# Editing a minibinder against the mouse caspase-9 CARD

Target, the CARD domain of caspase-9 from Mus musculus: MDEADRQLLRRCRVRLVSELQVAELWDALLSRELFTRDMIEDIQQAGSGSRRDQARQLVTDLETRGRQALPLFISCLEDTGQGTLASLLQSG

Starting design, an 88-residue minibinder: QKKRKPLSELSKDDQEDPAFYFNRMRKFLKAKKLSAARIKRFLKNMALYEERLGAYFSRKEEREAKRAKRIFKKLLKRREKEEAAAKQ

Backbone model:
Amino acid sequence: MDEADRQLLRRCRVRLVSELQVAELWDALLSRELFTRDMIEDIQQAGSGSRRDQARQLVTDLETRGRQALPLFISCLEDTGQGTLASLLQSG
Amino acid sequence: QKKRKPLSELSKDDQEDPAFYFNRMRKFLKAKKLSAARIKRFLKNMALYEERLGAYFSRKEEREAKRAKRIFKKLLKRREKEEAAAKQ
């Protein structure tokens, strides 16, 4: 992930951790090859396993997933009915 | 060489991140049979957390992270050898 996308993600981190519906994302994340199955299992088991803890780990791991990570993640959000969060990440 | 900063300078949500990170690190140290790929990913995660939050770690947290990194680096070398041998 380039530095501009990383800083955008970090700036939006509080909103993402609060609002992200991770349970809807797993299949989309796998389908677009944004995360591997092993990575998804790690995210699902993060912290207490709560939605918030899973979101916290997902946003952190996203920073490791290459130059197209943020565009692909935005597509996953759109595919899963999370257009408000997708728009947040597109507006900067 | 970086100057330490009080945790209270972070937002309330970000103040939880050091504890979250160290709890995950401890779980990873207890995990049975990690692949080299998972260890590499976690080492990369550790670097990102330290880049963002390292100035806010306590002295104890700094020592714990350094110790854990040494353990994970040793485990990575061992796992890479085992996986390379299995592919021969």
């Amino acid at each position: 992930m380039d530095e501009a996308d990383r800083q955008l993600l970090r700036r939006c981190r509080v909103r993402l951790v609060s609002e992200l519906q991770v349970a809807e994302l797993w299949d989309a994340l796998l389908s677009r090859e944004l995360f591997t199955r092993d990575m998804i299992e790690d995210i699902q088991q993060a912290g207490s396993g709560s939605r918030r803890d899973q979101a916290r780990q997902l946003v952190t791991d996203l920073e490791t997933r290459g130059r197209q990570a943020l565009p692909l993640f935005i597509s996953c959000l759109e595919d899963t009915g999370q257009g408000t969060l997708a728009s947040l990440l597109q507006s900067g | 060489q970086k100057k330490r900063k009080p945790l209270s300078e972070l937002s309330k949500d970000d103040q939880e991140d050091p504890a979250f990170y160290f709890n995950r690190m401890r779980k990873f140290l207890k995990a049975k049979k990690l692949s080299a790929a998972r260890i590499k990913r976690f080492l990369k995660n550790m670097a990102l957390y330290e880049e963002r939050l390292g100035a806010y770690f306590s002295r104890k947290e700094e020592r714990e992270a350094k110790r854990a990194k040494r353990i994970f680096k040793k485990l990575l070398k061992r796992r890479e050898k085992e996986e390379a041998a299995a592919k021969q």

The site on the target was mostly helical. It included basic residues (Arg6, Arg10, Arg13, Arg56), acidic residues (Asp38, Asp42, Asp53, Asp61, Glu63) and uncharged ones such as Val14, Ala46, Gly47, Gln57, Thr60 and Thr64. All structures and outcomes here were predicted by a model rather than measured, and real binding may differ.

## The binder's first two helices and nearby loops

Each step was compared with the working design, the best sequence up to that point. At first this was the starting design, which could not be placed reliably on the target, so its residues had no assignable contacts.

Step 1, S11E+N45D+L48N, added acids to a loop and to helix 2 and made a leucine polar. Computed binding went down. The variant had no dependable placement either, leaving no contacts to explain the loss.

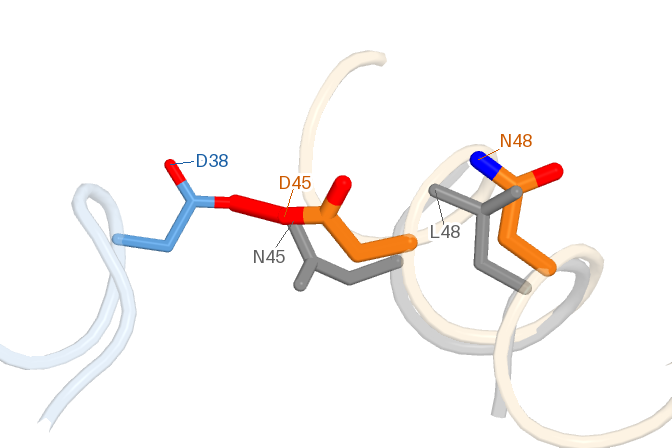
N45D+L48N near target Asp38, with the old binder overlaid on the new pose, old side chains in gray, new ones in orange and target residues in blue. These views use one predicted model apiece and draw its polar contacts as dashes; some don't hold up in repeat predictions, and the text doesn't count them.

Step 2, D13N+R38A, removed a negative charge from helix 1 and a positive charge from helix 2. The pair was predicted to weaken binding, and the binder's position remained uncertain.

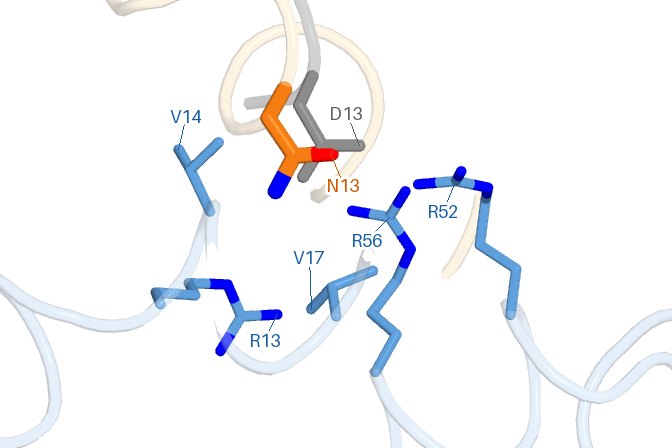
D13N with target Arg13, Val14, Val17, Arg52 and Arg56.

In step 3, N45Q+L48Q placed glutamines one turn apart on helix 2. This variant was predicted to bind more weakly, and no clear interface emerged.

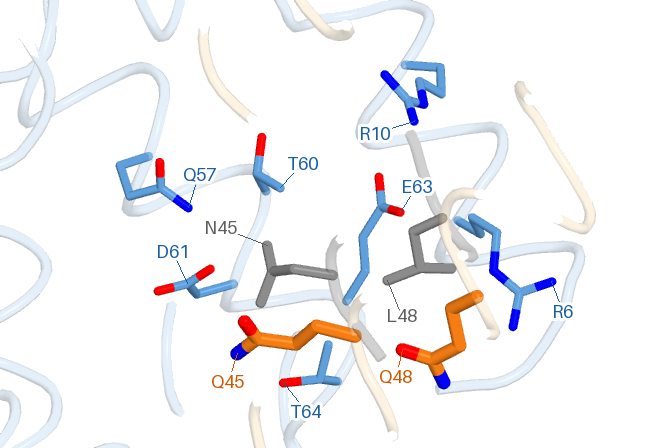
N45Q+L48Q with target residues including Gln57, Thr60, Asp61 and Glu63.

Step 4, D14Y+F20L+R38D, added one aromatic ring to helix 1, removed another and reversed a charge on helix 2. It was predicted to diminish binding, for reasons the uncertain structure could not reveal.

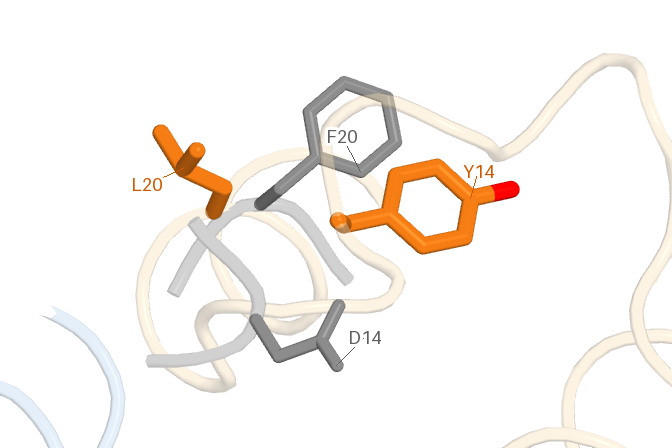
D14Y+F20L in an overlay of the two binders, with no target residue near enough to draw.

Step 5, K44A+L48E, made helix 2 more negative at the cost of a lysine and a leucine. Computed binding fell, still without a settled arrangement of the two chains.

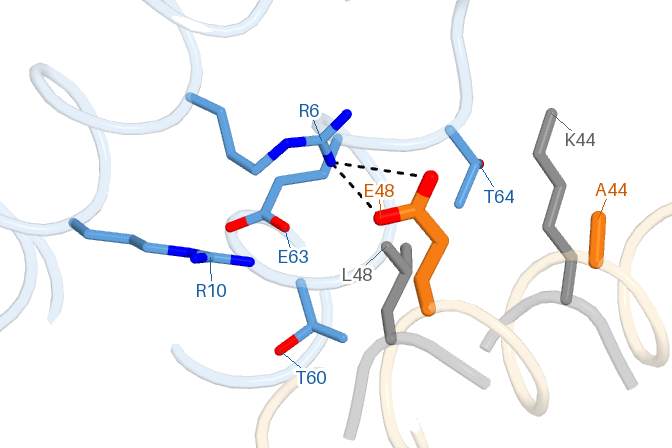
K44A+L48E with target Arg6, Arg10, Thr60, Glu63 and Thr64.

In step 6, R38Y+Y49R exchanged the positions of an arginine and a tyrosine on helix 2. Although composition was preserved, the exchange was predicted to weaken binding. No contacts could be assigned.

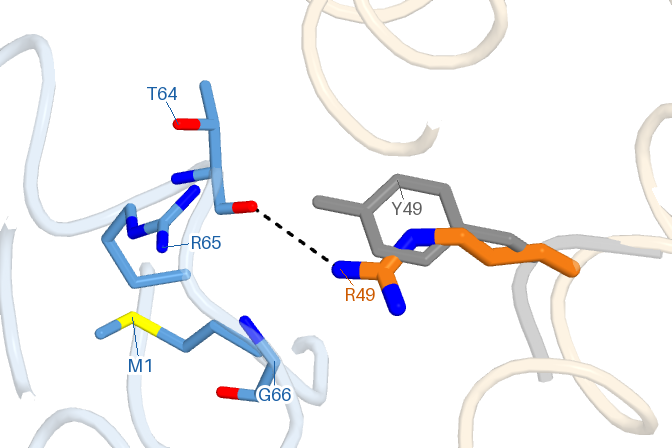
Y49R in an overlay, with target Met1, Thr64, Arg65 and Gly66.

Step 7, E16R+F28H, reversed a charge on helix 1 and replaced a phenyl ring with a more polar imidazole. Weaker binding was predicted, and the docking stayed ambiguous.

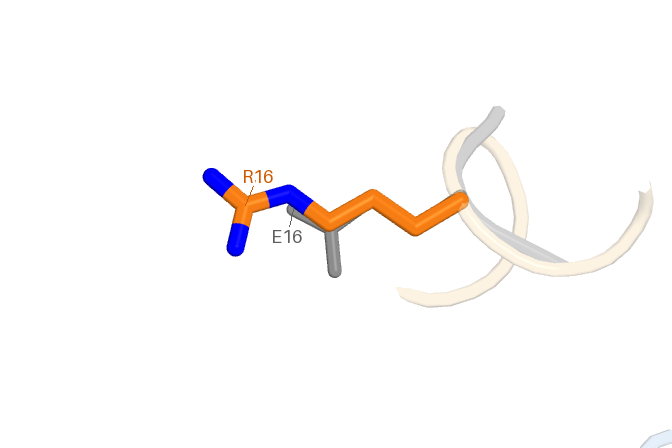
E16R in an overlay, with no target residue within drawing distance.

Step 8, D14E+F20E+R41V, lengthened one acid, introduced another in place of a ring and traded an arginine for a β-branched residue. Computed binding went down, with no trustworthy interface to interpret.

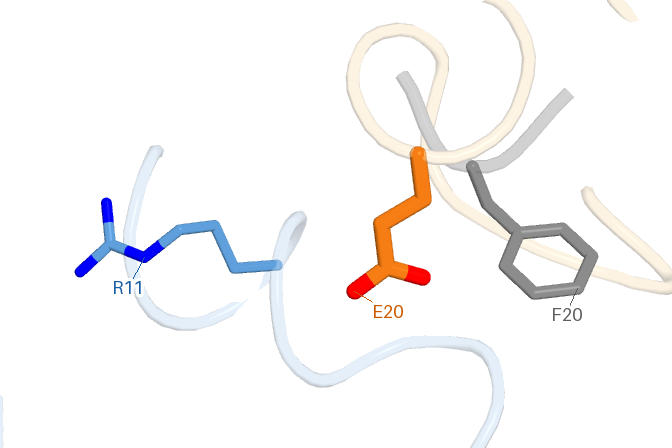
F20E in an overlay, with target Arg11.

Step 9, D17L+R38V+R52K, made two charged positions hydrophobic while retaining the positive charge at binder position 52. It was predicted to diminish binding and left the placement unresolved. The starting sequence remained the working design.

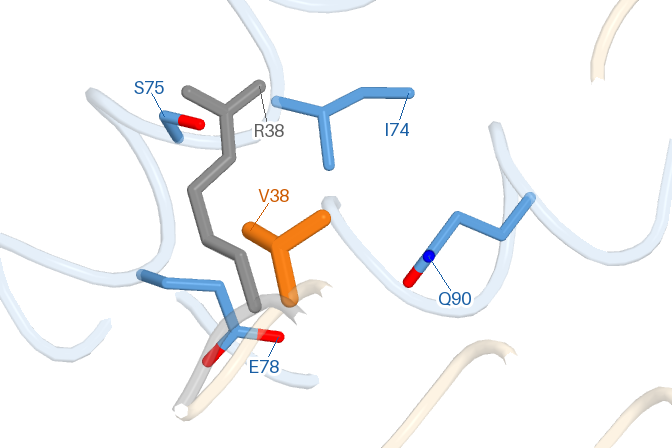
R38V in an overlay, with target Ile74, Ser75, Glu78 and Gln90.

Step 10, Q1G+D13E+A31E, changed two loop residues and extended an acid on helix 1 by one methylene group. None of the old residues had defined contacts. The combination was predicted to boost binding greatly and became the working design.

The binder now took up a well-defined position. Its Glu13 lay against target Val14 and formed salt bridges with target Arg52 and Arg56, whereas its Gly1 and Glu31 made no consistent contact with the target. The longer reach of glutamate plausibly helped helix 1 engage this basic patch. However, the three edits came together, and indirect effects of the loop changes could not be excluded.

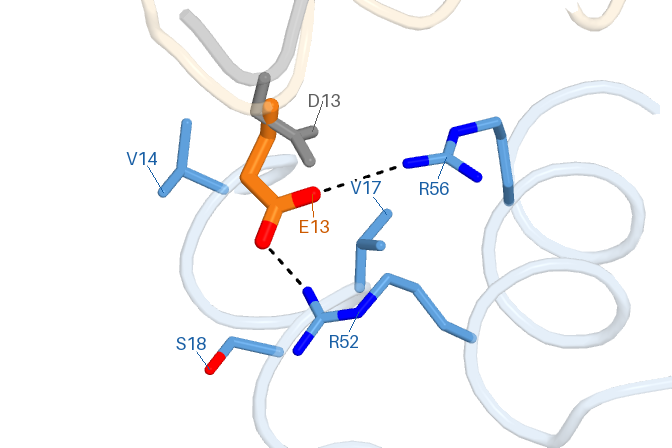
D13E with target Val14, Val17, Ser18, Arg52 and Arg56.

## Helix 2 across target Thr60 and the neighboring arginines

Step 11 applied K44T+Y49R+E51Y. In the working design, binder Lys44 rested on target Thr64, binder Tyr49 lay against and hydrogen-bonded to target Thr60, and binder Glu51 formed salt bridges with target Arg6 and Arg10. Computed binding went down sharply, and the binder could no longer be placed reliably. Removing an acid and adding an arginine near a cluster of target arginines probably spoiled the charge match, although no single edit could be blamed.

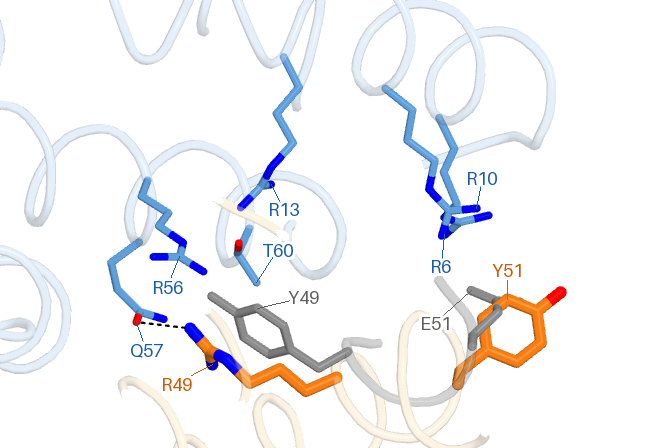
Y49R+E51Y with target residues including Arg6, Arg10, Arg13 and Thr60.

Step 12, L48D+Y49H+R52Y, altered the same face. Binder Leu48 had touched target Glu63, binder Tyr49 had engaged target Thr60, and binder Arg52 had lain along target Arg10 and Arg13. The variant was predicted to bind far more weakly, and the defined interface disappeared. An aspartate near target Glu63 may have been repelled, and histidine may have been too short to replace the tyrosine hydroxyl.

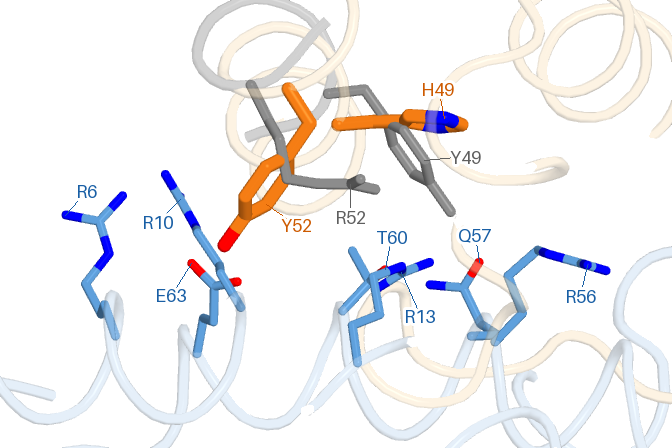
Y49H+R52Y overlaid on the earlier pose, with target residues including Arg10, Arg13, Thr60 and Glu63.

## Contacts with target Gln57, Arg6 and Arg13

Step 13, R24H+E51D, shortened two side chains. Binder Arg24 had rested against target Gln57, while binder Glu51 had paired with target Arg6 and Arg10. The edits were predicted to weaken binding and were not kept.

Binder His24 hydrogen-bonded to target Gln57, but binder Asp51 retained only the bridge to target Arg10. Elsewhere, binder Lys27 gained hydrogen bonds to the target backbone at Gln45 and Gly47, binder Leu48 reached target Thr60, and binder Asp17 lost its packing against target Arg56. Aspartate was probably too short to serve both arginines, and the added contacts apparently did not compensate.

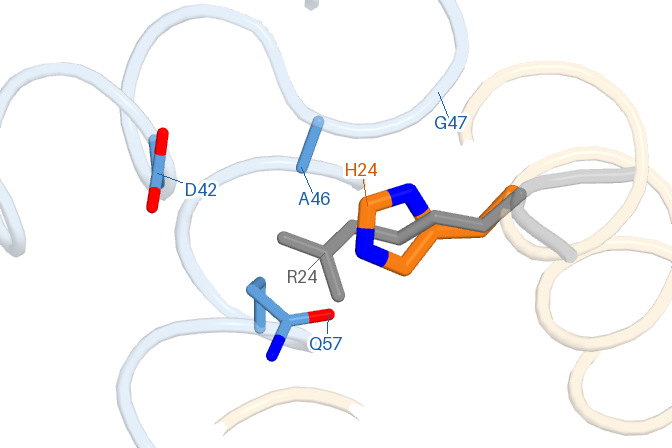
R24H with target Asp42, Ala46, Gly47 and Gln57.

Step 14 introduced R52W+K66E. Binder Arg52 had contacted target Arg10 and Arg13, with its charge close to that of Arg13, while binder Lys66 on helix 3 had no persistent target contact. The pair was predicted to diminish binding substantially and was discarded.

Binder Trp52 touched the same arginines, and binder Lys27 gained a hydrogen bond to the backbone of target Gln45. Salt bridges were lost, however, between binder Asp14 and target Arg13 and between binder Glu51 and target Arg6. The rigid indole may have disturbed the arginine cluster enough to outweigh any relief of repulsion, though the charge reversal on helix 3 could also have contributed.

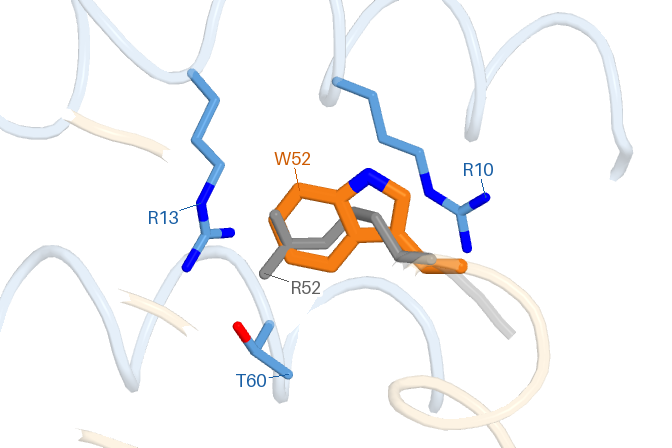
R52W with target Arg10, Arg13 and Thr60.

In step 15, N45F+R52W put two aromatic residues on helix 2. Binder Asn45 had hydrogen-bonded to target Gln57 and Asp61, and binder Arg52 had lain beside target Arg10 and Arg13. Computed binding dropped steeply, so the working design stood.

Binder Phe45 settled against target Gln57 and Thr60, and binder Trp52 again met target Arg10 and Arg13. Binder Tyr49 moved its hydrogen bond from target Thr60 to Arg13, while binder Glu51 again lost target Arg6. That loss was common to both tryptophan variants, which cast suspicion on R52W without isolating it.

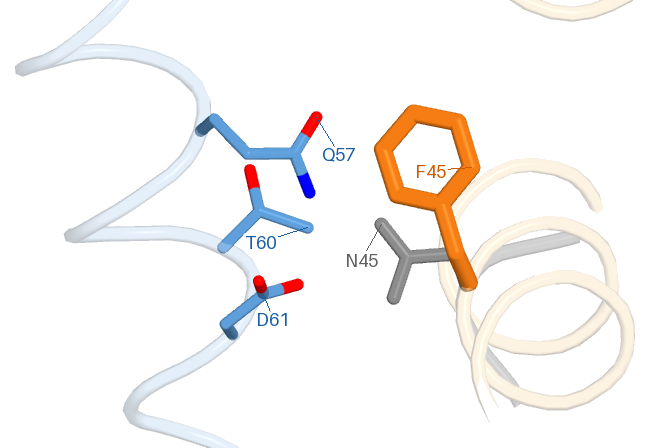
N45F with target Gln57, Thr60 and Asp61.

Step 16 combined P18L+N45F. Binder Pro18 on helix 1 had made no consistent target contact, whereas binder Asn45 had bonded to target Gln57 and Asp61. These edits were predicted to strengthen binding greatly, and both were carried forward.

Binder Leu18 likewise had no regular partner on the target, and binder Phe45 covered target Gln57 and Thr60. Binder Leu48 gained contact with target Thr60, and binder Tyr49 hydrogen-bonded to target Arg13. The predicted gain came despite lost salt bridges from binder Glu13, Asp14 and Asp17 to target Arg52, Arg13 and Arg56, respectively.

Burying the threonine methyl and glutamine methylenes under a ring may have been worth more than polar bonds that compete with water. Replacing proline may also have stabilized or adjusted helix 1. Because N45F appeared in both a large loss and a large gain, any benefit evidently depended on the accompanying edit, and neither edit could be credited alone.

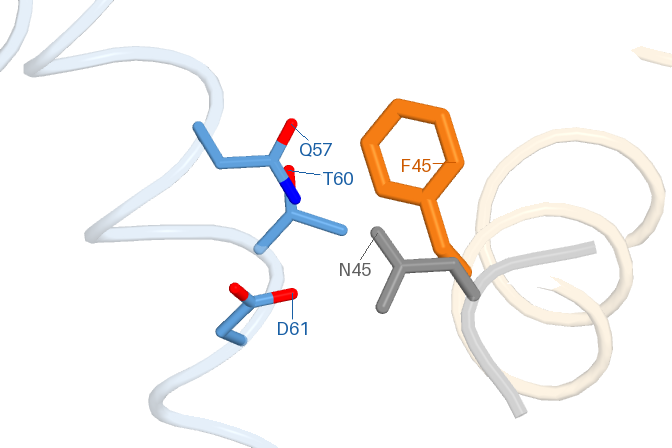
N45F beside target Gln57, Thr60 and Asp61.

## The complete interface

The best design came from step 16 and carried Q1G+D13E+P18L+A31E+N45F. It was predicted to bind far more tightly than the starting design, through a confidently modelled interface.

Final sequence: GKKRKPLSELSKEDQEDLAFYFNRMRKFLKEKKLSAARIKRFLKFMALYEERLGAYFSRKEEREAKRAKRIFKKLLKRREKEEAAAKQ

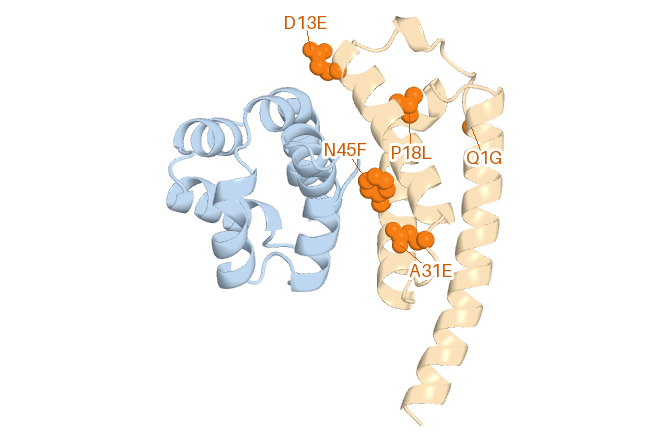
The final complex, with the target in pale blue, the binder in pale orange and side chains that differ from the start as orange spheres.

The predictions favored two helices presenting an aromatic and aliphatic center with charged edges. At the center, binder Phe20 spanned target Ala46, Gly47, Asp53, Arg56 and Gln57, while binder Phe45, Leu48 and Tyr49 surrounded target Thr60. Binder Arg24 and Tyr49 supplied hydrogen bonds to target Gln57 and Arg13, respectively, and binder Lys44 rested on target Thr64.

At the edges, the favored design offered acids to the target's arginines: binder Glu16 to Arg56, binder Asp17 to Arg13, and the long binder Glu51 to both Arg6 and Arg10. Binder Arg38 and Arg41 answered target Asp42. Glutamate was retained at binder position 13, although it ultimately touched only target Val14.

The predictions disfavored combinations that made binder position 48 polar, replaced binder Phe20 or Tyr49, shortened or removed the acid at binder position 51, or put a bulky aromatic at binder position 52. Since every step changed several residues, these remained trends rather than single-residue rules. Overall, they favored nonpolar cover over target Gln57 and Thr60, bordered by opposite charges on side chains long enough to reach their partners.